Side-chain changes in a nanobody against an archaeal ribosomal protein

The target is the ribosomal protein eL8/eL30/eS12/Gadd45 domain-containing protein of a Nitrososphaeria archaeon.

Target sequence: MYTWRRKALSRTEDEALLQGIESSLGVITKTGKIVFGARNVEWALRGRRVKVVLTAKNAPPAIRARICSLTSKKGIPTFKSHKSNMELGEECGRPHMISTLAILDFGGSLVGQRLK

Starting nanobody binder, numbered sequentially: QVQLQESGGGLVQPGGSLRLSCAASGDVRKIILEGWYRQSPGKQRELVATIVGLGGGPHVYSVKGRFTISRENAKNAWYLQMNSLKPEDTGVYYCHALDFDFRASWGQGTQVTVSS

A model of the two together, with the target as the first chain:
């Protein structure tokens, strides 16, 4: 039942969603739940309900490959961010670089009744 | 579950305009992406325009510059403004929503016919 179709998204739809997520990282950090770091993301993928995973533009290929292997098995969308690990750290209000993150809860306003 | 209902289709002359409406009901707070697709005779369903909103504000994408998507939060509705219509725009137009678990909801479709 949880074998949901991420394949239902078109390429343009994926890009729109990625850009929306990237511009919302600050709000999601404050009002939702994000797990930072490849090891922490791998742990979350095994035991928590992960909604989506982002990897930095410059994330090590081996780390990205391992994350994609895990997320593919669970049907969890994984995006390669347009942002570097430094930029992702900044967007999330963190003083360090972030190569991988997982969103567990989008938090705040959702598109439905609250989007302006 | 999210239910979607389109309206506003019809017959229009080339160069004319139409405004399609999509009304959403049910679990509308779960929606993170709204869109419009169309299916022309003999072709596959294709994305026309989409809005993604995740706390940080809306990101709008339209495949055709003559078409504009917009949202009215108070009514849980979004619209497709179609200007300078051409015969090749003829088809069935579907509103579409994606929730935060990436589950799609579709309207029943509304016919748009552009013919002299």
């Amino acid at each position: 039942m949880y074998t949901w179709r991420r394949k239902a998204l078109s390429r343009t739809e994926d890009e729109a969603l990625l850009q929306g997520i990237e511009s919302s990282l600050g709000v999601i950090t404050k009002t939702g739940k994000i797990v930072f770091g490849a090891r922490n993301v791998e742990w979350a993928l095994r035991g928590r309900r992960v909604k989506v995973v982002l990897t930095a533009k410059n994330a090590p290929p081996a780390i990205r490959a391992r994350i994609c292997s895990l997320t593919s098995k669970k049907g969890i969308p994984t995006f390669k961010s347009h942002k570097s690990n430094m930029e992702l750290g900044e967007e999330c209000g963190r003083p360090h670089m972030i190569s991988t993150l997982a969103i567990l809860d989008f938090g705040g306003s959702l598109v439905g009744q609250r989007l302006k | 579950q999210v239910q979607l209902q389109e309206s506003g289709g019809g017959l229009v002359q080339p160069g004319g305009s139409l405004r399609l409406s999509c009304a959403a009901s049910g679990d509308v707070r779960k929606i993170i992406l709204e869109g419009w697709y169309r299916q022309s005779p003999g072709k596959q369903r294709e994305l026309v325009a989409t809005i993604v909103g995740l706390g940080g504000g809306p990101h709008v994408y339209s495949v055709k510059g003559r078409f504009t998507i917009s949202r009215e939060n108070a009514k849980n509705a979004w619209y497709l403004q179609m200007n300078s219509l051409k015969p090749e725009d003829t088809g069935v137009y579907y509103c579409h929503a994606l929730d935060f678990d990436f589950r799609a909801s579709w309207g029943q479709g509304t016919q748009v016919t552009v013919s002299s």

All structures and binding outcomes described here are computed predictions, not experimental measurements.

Judged against the starting design, the mutant with arginine in place of Leu54 is predicted to hold the target far more loosely. This CDR2 leucine rests on target Gly20, Ile21 and Phe106, a nonpolar patch that probably accommodates charge poorly, and the mutant has no reliable pose. The starting design remains the parent sequence, the best so far, which is replaced only where stated.

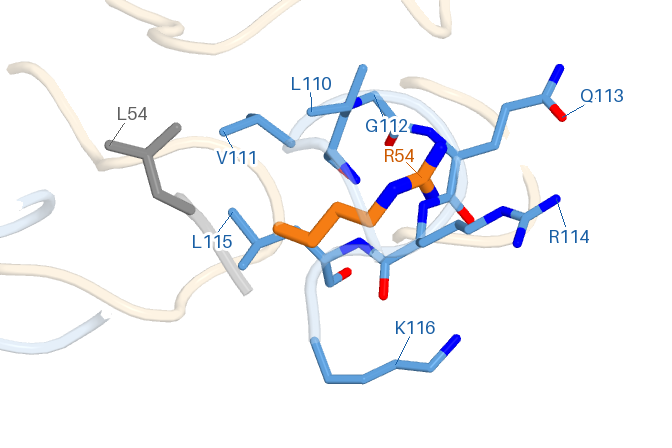
Arginine in place of Leu54, overlaid on the parent pose near target Leu110 to Lys116, with the old side chain gray, the new orange and target residues blue. Dashes in these pictures mark polar contacts in a single prediction; the text goes by what most predictions agree on, which may be fewer bonds.

Introducing leucine in place of Lys30, arginine in place of Leu33 and glutamine in place of Phe102 is predicted to lower binding sharply. No dependable pose emerges. Lys30 has no steady partner, but Leu33 in CDR1 meets target Glu13 and Phe102 in CDR3 meets target Val52 and Pro77, so lost hydrophobic packing is a plausible cause.

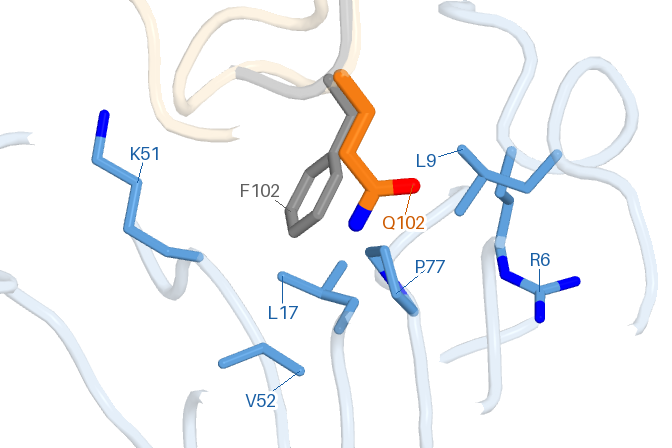
Glutamine in place of Phe102, overlaid on the parent pose near target Val52 and Pro77.

There is reason to expect that isoleucine in place of Leu33, glutamate in place of Phe102 and serine in place of Arg103 make binding much weaker. The pose is uncertain. Removing the positive charge near target Arg49 should ease repulsion, but placing a carboxylate in the phenylalanine's nonpolar site may cost more.

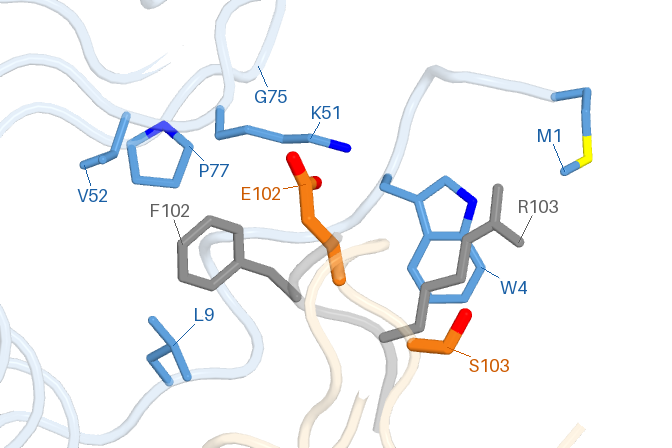
Glutamate in place of Phe102 and serine in place of Arg103, overlaid on the parent pose near target Val52 and Pro77.

Carrying serine in place of Lys30, threonine in place of Gly57 and aspartate in place of Phe100, the binder is predicted to bind far better. Asp100 keeps the phenylalanine's contact with target Phe106 and adds a salt bridge to target Lys51, while the other two positions lack steady partners. Charge pairing may help, although no change is isolated. This mutant becomes the parent sequence.

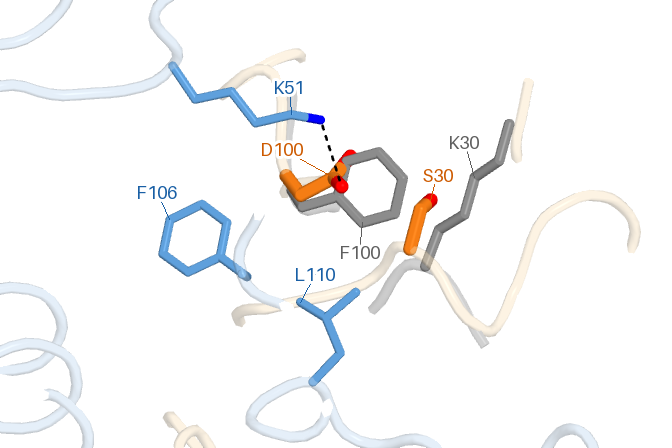
Aspartate in place of Phe100 and serine in place of Lys30, with target Lys51, Phe106 and Leu110.

With phenylalanine in place of Ser30, arginine in place of Gly53 and leucine in place of Phe102, the modelled hold is far looser than the parent's. Phe30 reaches target Val111 and Arg53 finds no steady partner. Leu102 loses target Arg5 and Val52, perhaps underfilling the ring's site. The pose shifts, breaking the hydrogen bond from framework Tyr37 to target Glu13.

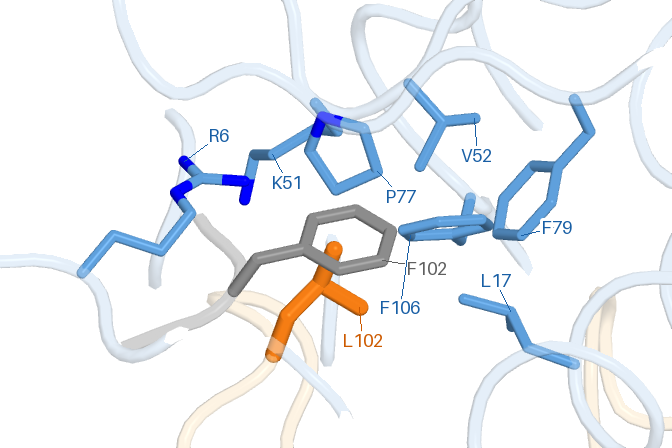
Leucine in place of Phe102, with target Leu17, Val52, Pro77 and Phe106.

Introducing serine in place of Arg29, asparagine in place of Gly55 and proline in place of Leu98 greatly lowers predicted binding and leaves the pose unresolved. In the parent, Arg29 only grazes the target, the Gly55 backbone hydrogen-bonds to target Ser24 and Ser109, and Leu98 lies against target Leu9. Losing glycine's flexibility or adding proline's rigidity could distort these loops.

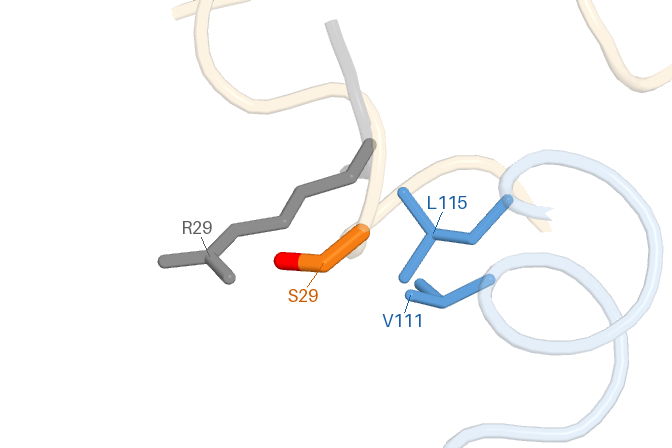
Serine in place of Arg29, with target Val111 and Leu115.

Threonine in place of Ser30 and tyrosine in place of Leu33 are expected to make binding weaker. Thr30 brushes target Leu110, and Tyr33 extends from target Glu13 to Leu17. However, binder Leu54 leaves target Gly20 and binder Gly55 loses its bond to target Ser24, suggesting that added bulk unsettles CDR2.

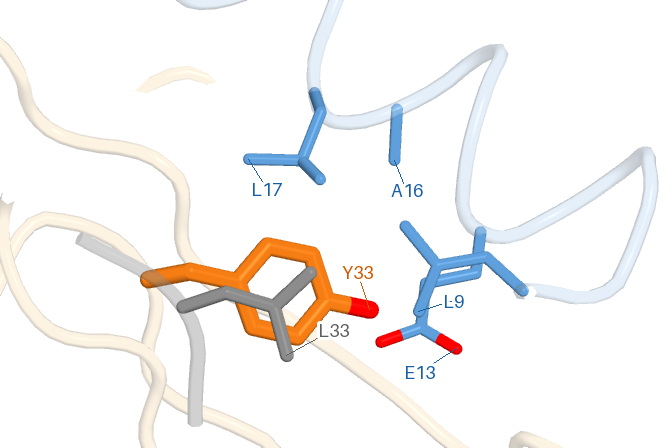
Tyrosine in place of Leu33, with target Glu13 and Leu17.

Carrying valine in place of Arg29, asparagine in place of Ser30 and glycine in place of Phe102, the binder is predicted to bind far worse, with no credible pose. The first two positions contribute little contact. Glycine removes a ring that touches target Arg5, Leu17, Val52, Pro77 and Phe106, the likeliest source of the loss.

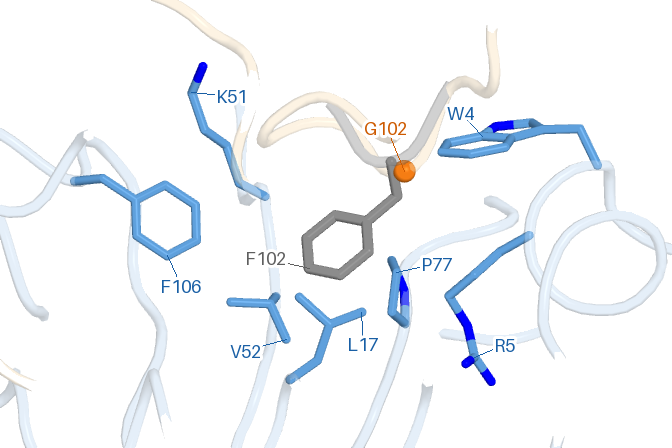
Glycine in place of Phe102, overlaid on the parent pose near target Leu17, Val52, Pro77 and Phe106.

Against the parent sequence, the mutant with isoleucine in place of Gly53 and asparagine in place of Arg103 has a firmer predicted hold. Ile53 reaches target Gln113, where glycine only skims nearby residues, while Asn103 gives up the arginine's contact with target Trp4. Added packing or less positive charge near a basic surface could be responsible. Both changes enter the parent sequence.

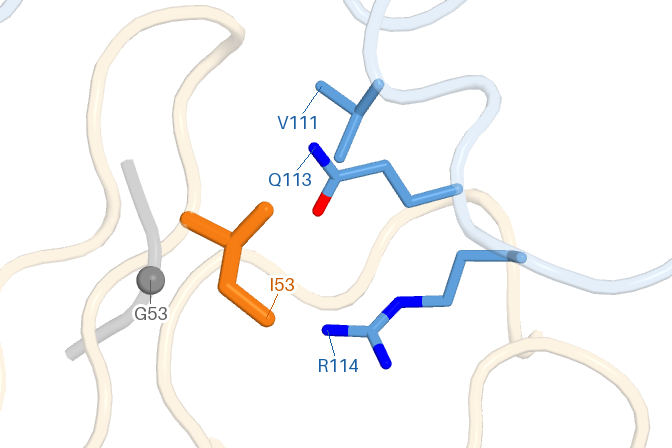
Isoleucine in place of Gly53, with target Val111, Gln113 and Arg114.

Introducing glutamate in place of Asp100 is predicted to leave binding essentially intact. The longer side chain keeps its contact with target Phe106 but loses the salt bridge to target Lys51, so that bridge appears dispensable here. Aspartate is retained.

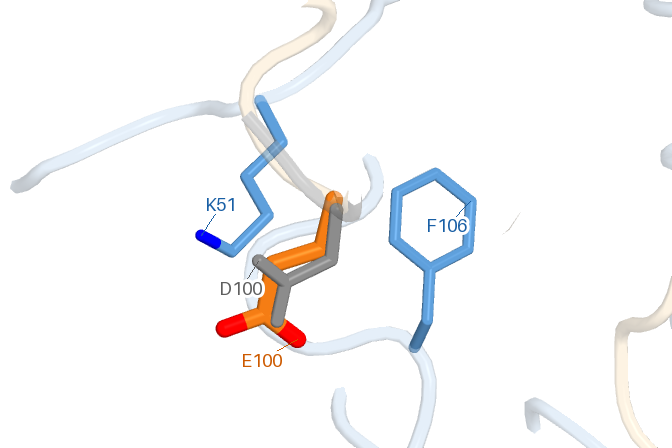
Glutamate in place of Asp100, with target Lys51 and Phe106.

There is reason to expect that tyrosine in place of Leu54 and leucine in place of Gly56 make binding much weaker. Tyr54 trades target Ile21 for Ile28 and Arg114, and Leu56 settles against target Val27. Binder Glu34 loses its salt bridge to target Arg114. The enlarged loop may fit poorly against the helix.

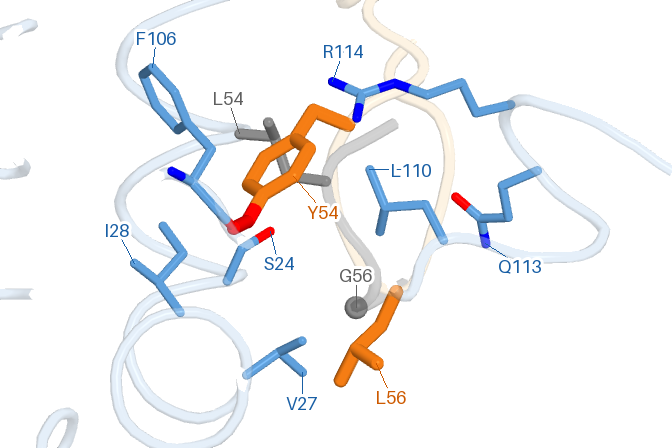
Tyrosine in place of Leu54 and leucine in place of Gly56, with target Ser24, Val27, Ile28 and Arg114.

Carrying phenylalanine in place of His59, the binder is predicted to bind much like the parent. This CDR2 position keeps target Ala16 and Gln19 but loses Gly20 and the hydrogen bond to Gln19, suggesting that a ring's packing suffices. Histidine stays.

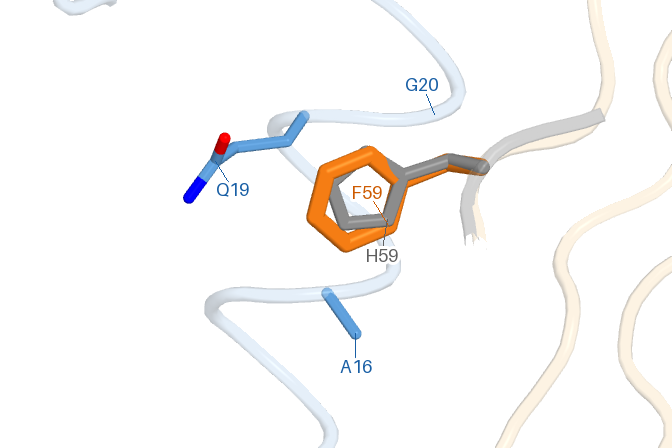
Phenylalanine in place of His59, with target Ala16, Gln19 and Gly20.

With tryptophan in place of Leu33, proline in place of Val52 and glycine in place of Asp100, the computed hold is far looser than the parent's. The pose moves, and Trp33 sits on target Ala16 and Leu17 instead of Glu13. Pro52 loses target Leu17, and Gly100 scarcely reaches target Lys51 or Phe106. Any of these could contribute.

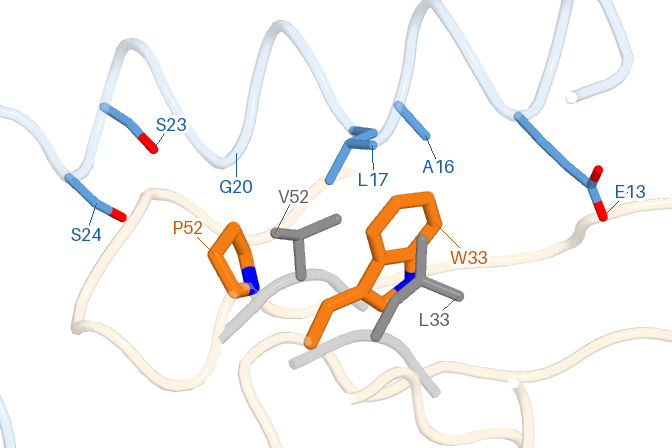
Tryptophan in place of Leu33 and proline in place of Val52, with target Glu13, Ala16, Leu17 and Gly20.

Introducing phenylalanine in place of Ile32 is predicted to lower binding sharply. The ring presses on target Leu17, which isoleucine only brushes, but framework Leu47 loses target Glu13 and binder Val52 slips from target Gly20 to Ala16. Extra bulk in CDR1 seems to displace neighbouring contacts.

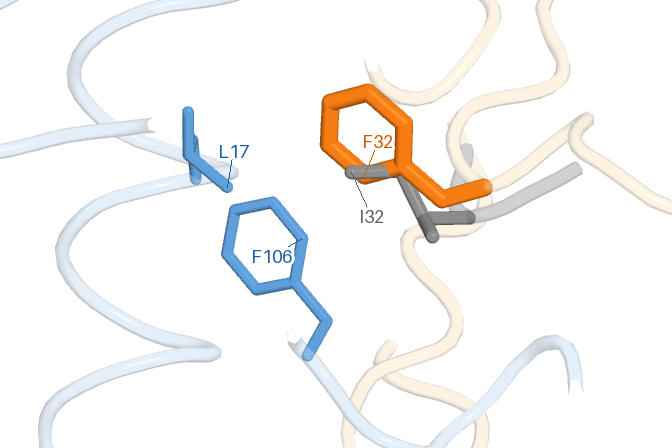
Phenylalanine in place of Ile32, with target Leu17 and Phe106.

Asparagine in place of Ile53 is expected to make binding stronger. It gives up target Gln113 and merely grazes Arg114, which binder Ile31 and Glu34 release, while binder Ile32 regains target Leu17. These contacts do not clearly explain the gain, but hydrophobic packing at position 53 appears unnecessary. This mutant becomes the parent sequence.

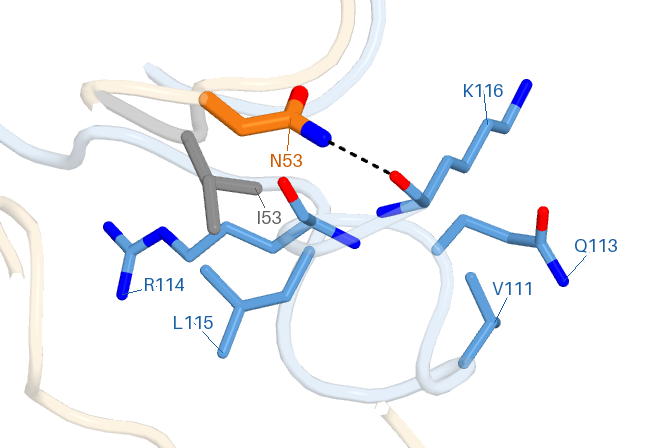
Asparagine in place of Ile53, with target Gln113 and Arg114.

Carrying leucine in place of Ile31, tryptophan in place of Leu33 and valine in place of Asp100, the binder is predicted to bind far worse. Position 31 stays peripheral, Val100 cannot pair with target Lys51, and Trp33 spreads across target Glu13, Ala16 and Leu17. The pose shifts and binder Ile32 loses target Leu17 and Phe106, possibly through crowding.

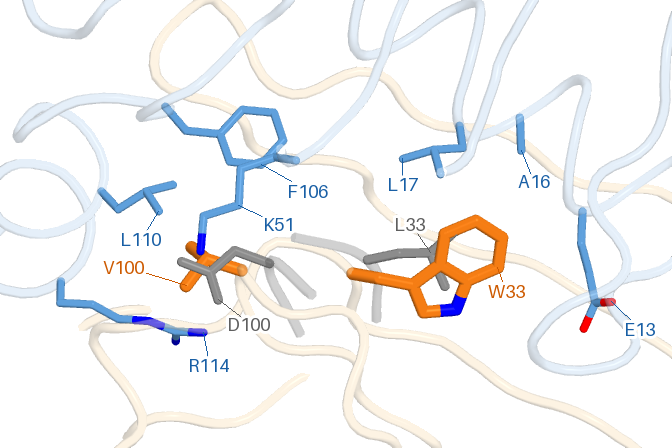
Tryptophan in place of Leu33 and valine in place of Asp100, with target Glu13, Leu17, Lys51 and Phe106.

Judged against the parent sequence, the mutant with phenylalanine in place of Ile32 and aspartate in place of Gly56 has a far looser predicted hold. Phe32 adds target Ile21, but position 56 loses its backbone bond to target Ser24. The binder shifts, separating its Leu33 and Tyr37 from target Glu13. Phe32, already unfavorable alone, probably contributes.

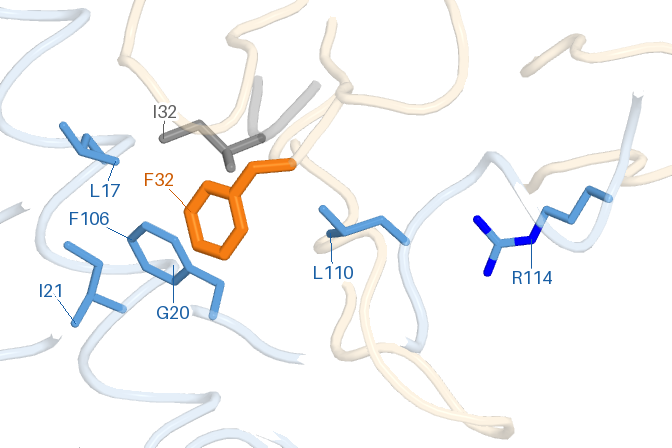
Phenylalanine in place of Ile32, with target Leu17, Ile21 and Phe106.

Introducing arginine in place of Leu33 and leucine in place of Gly56 greatly lowers predicted binding, and no trustworthy pose remains. Arginine might seem suited to target Glu13, but may be too long for this site, while leucine could disturb the backbone bond to target Ser24.

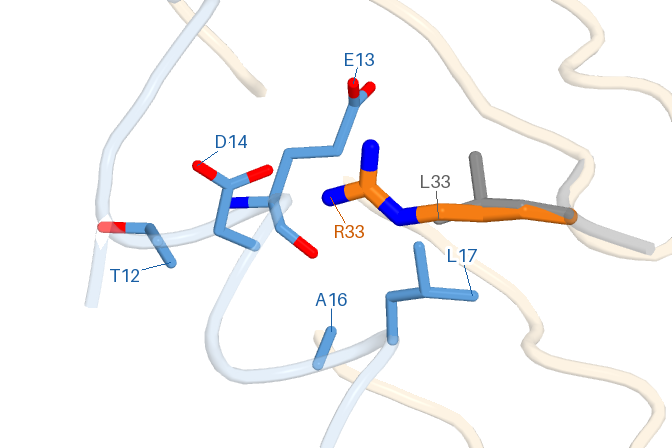
Arginine in place of Leu33, overlaid on the parent pose near target Glu13 and Leu17.

There is reason to expect that isoleucine in place of Leu54 and glutamate in place of Asp100 make binding much weaker. Ile54 exchanges target Ile28 for Gly20, and binder Ile32 loses target Phe106, while Glu100 keeps the bridge to target Lys51. Since glutamate is tolerated in an earlier parent, isoleucine's branching near the backbone is the likelier cause.

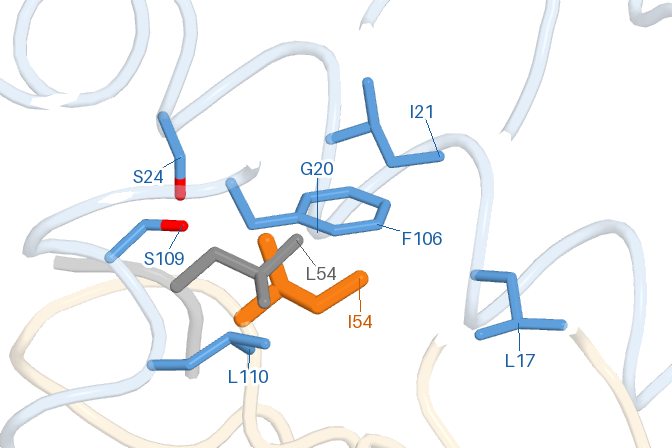
Isoleucine in place of Leu54, with target Gly20, Ile21 and Phe106.

The best design overall carries Ser30, Asn53, Thr57, Asp100 and Asn103. It is predicted to bind far better than the starting design, with a confidently modelled interface.

Final sequence: QVQLQESGGGLVQPGGSLRLSCAASGDVRSIILEGWYRQSPGKQRELVATIVNLGGTPHVYSVKGRFTISRENAKNAWYLQMNSLKPEDTGVYYCHALDDDFNASWGQGTQVTVSS

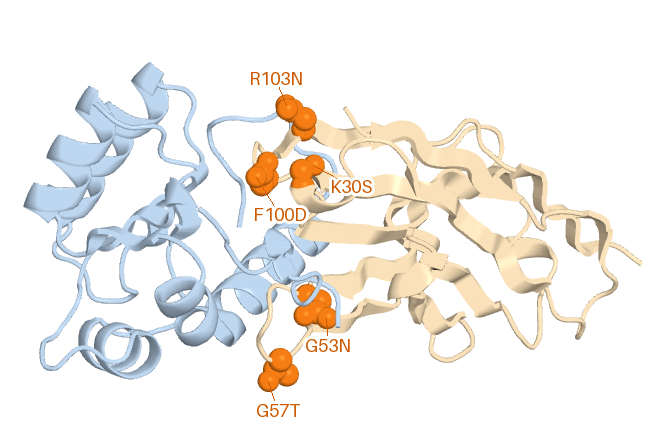
The final complex, with the target pale blue, the binder pale orange and side chains differing from the start as orange spheres.

For this target, the predictions favor closely fitted hydrophobic side chains: binder Ile32, Val52 and Leu54 on the surface formed by target Leu17, Gly20, Ile21, Ile28 and Phe106, and binder Phe102 against target Leu17, Val52, Pro77 and Phe106. Binder Leu33 rests on target Glu13, which takes hydrogen bonds from binder Tyr37 and His96. Acidic binder residues at 100 and 101 suit the basic patch of target Lys51 and Arg49. The favored binder also has small or neutral polar residues at 30, 53, 57 and 103, and either histidine or phenylalanine at 59.

The predictions argue most directly against arginine at binder position 54 and phenylalanine at 32. Replacing binder Leu33, Phe102, Gly55 or Gly56 also appears risky, although these changes occur only in combinations. Bulk that adds a local contact while displacing its neighbours is best avoided.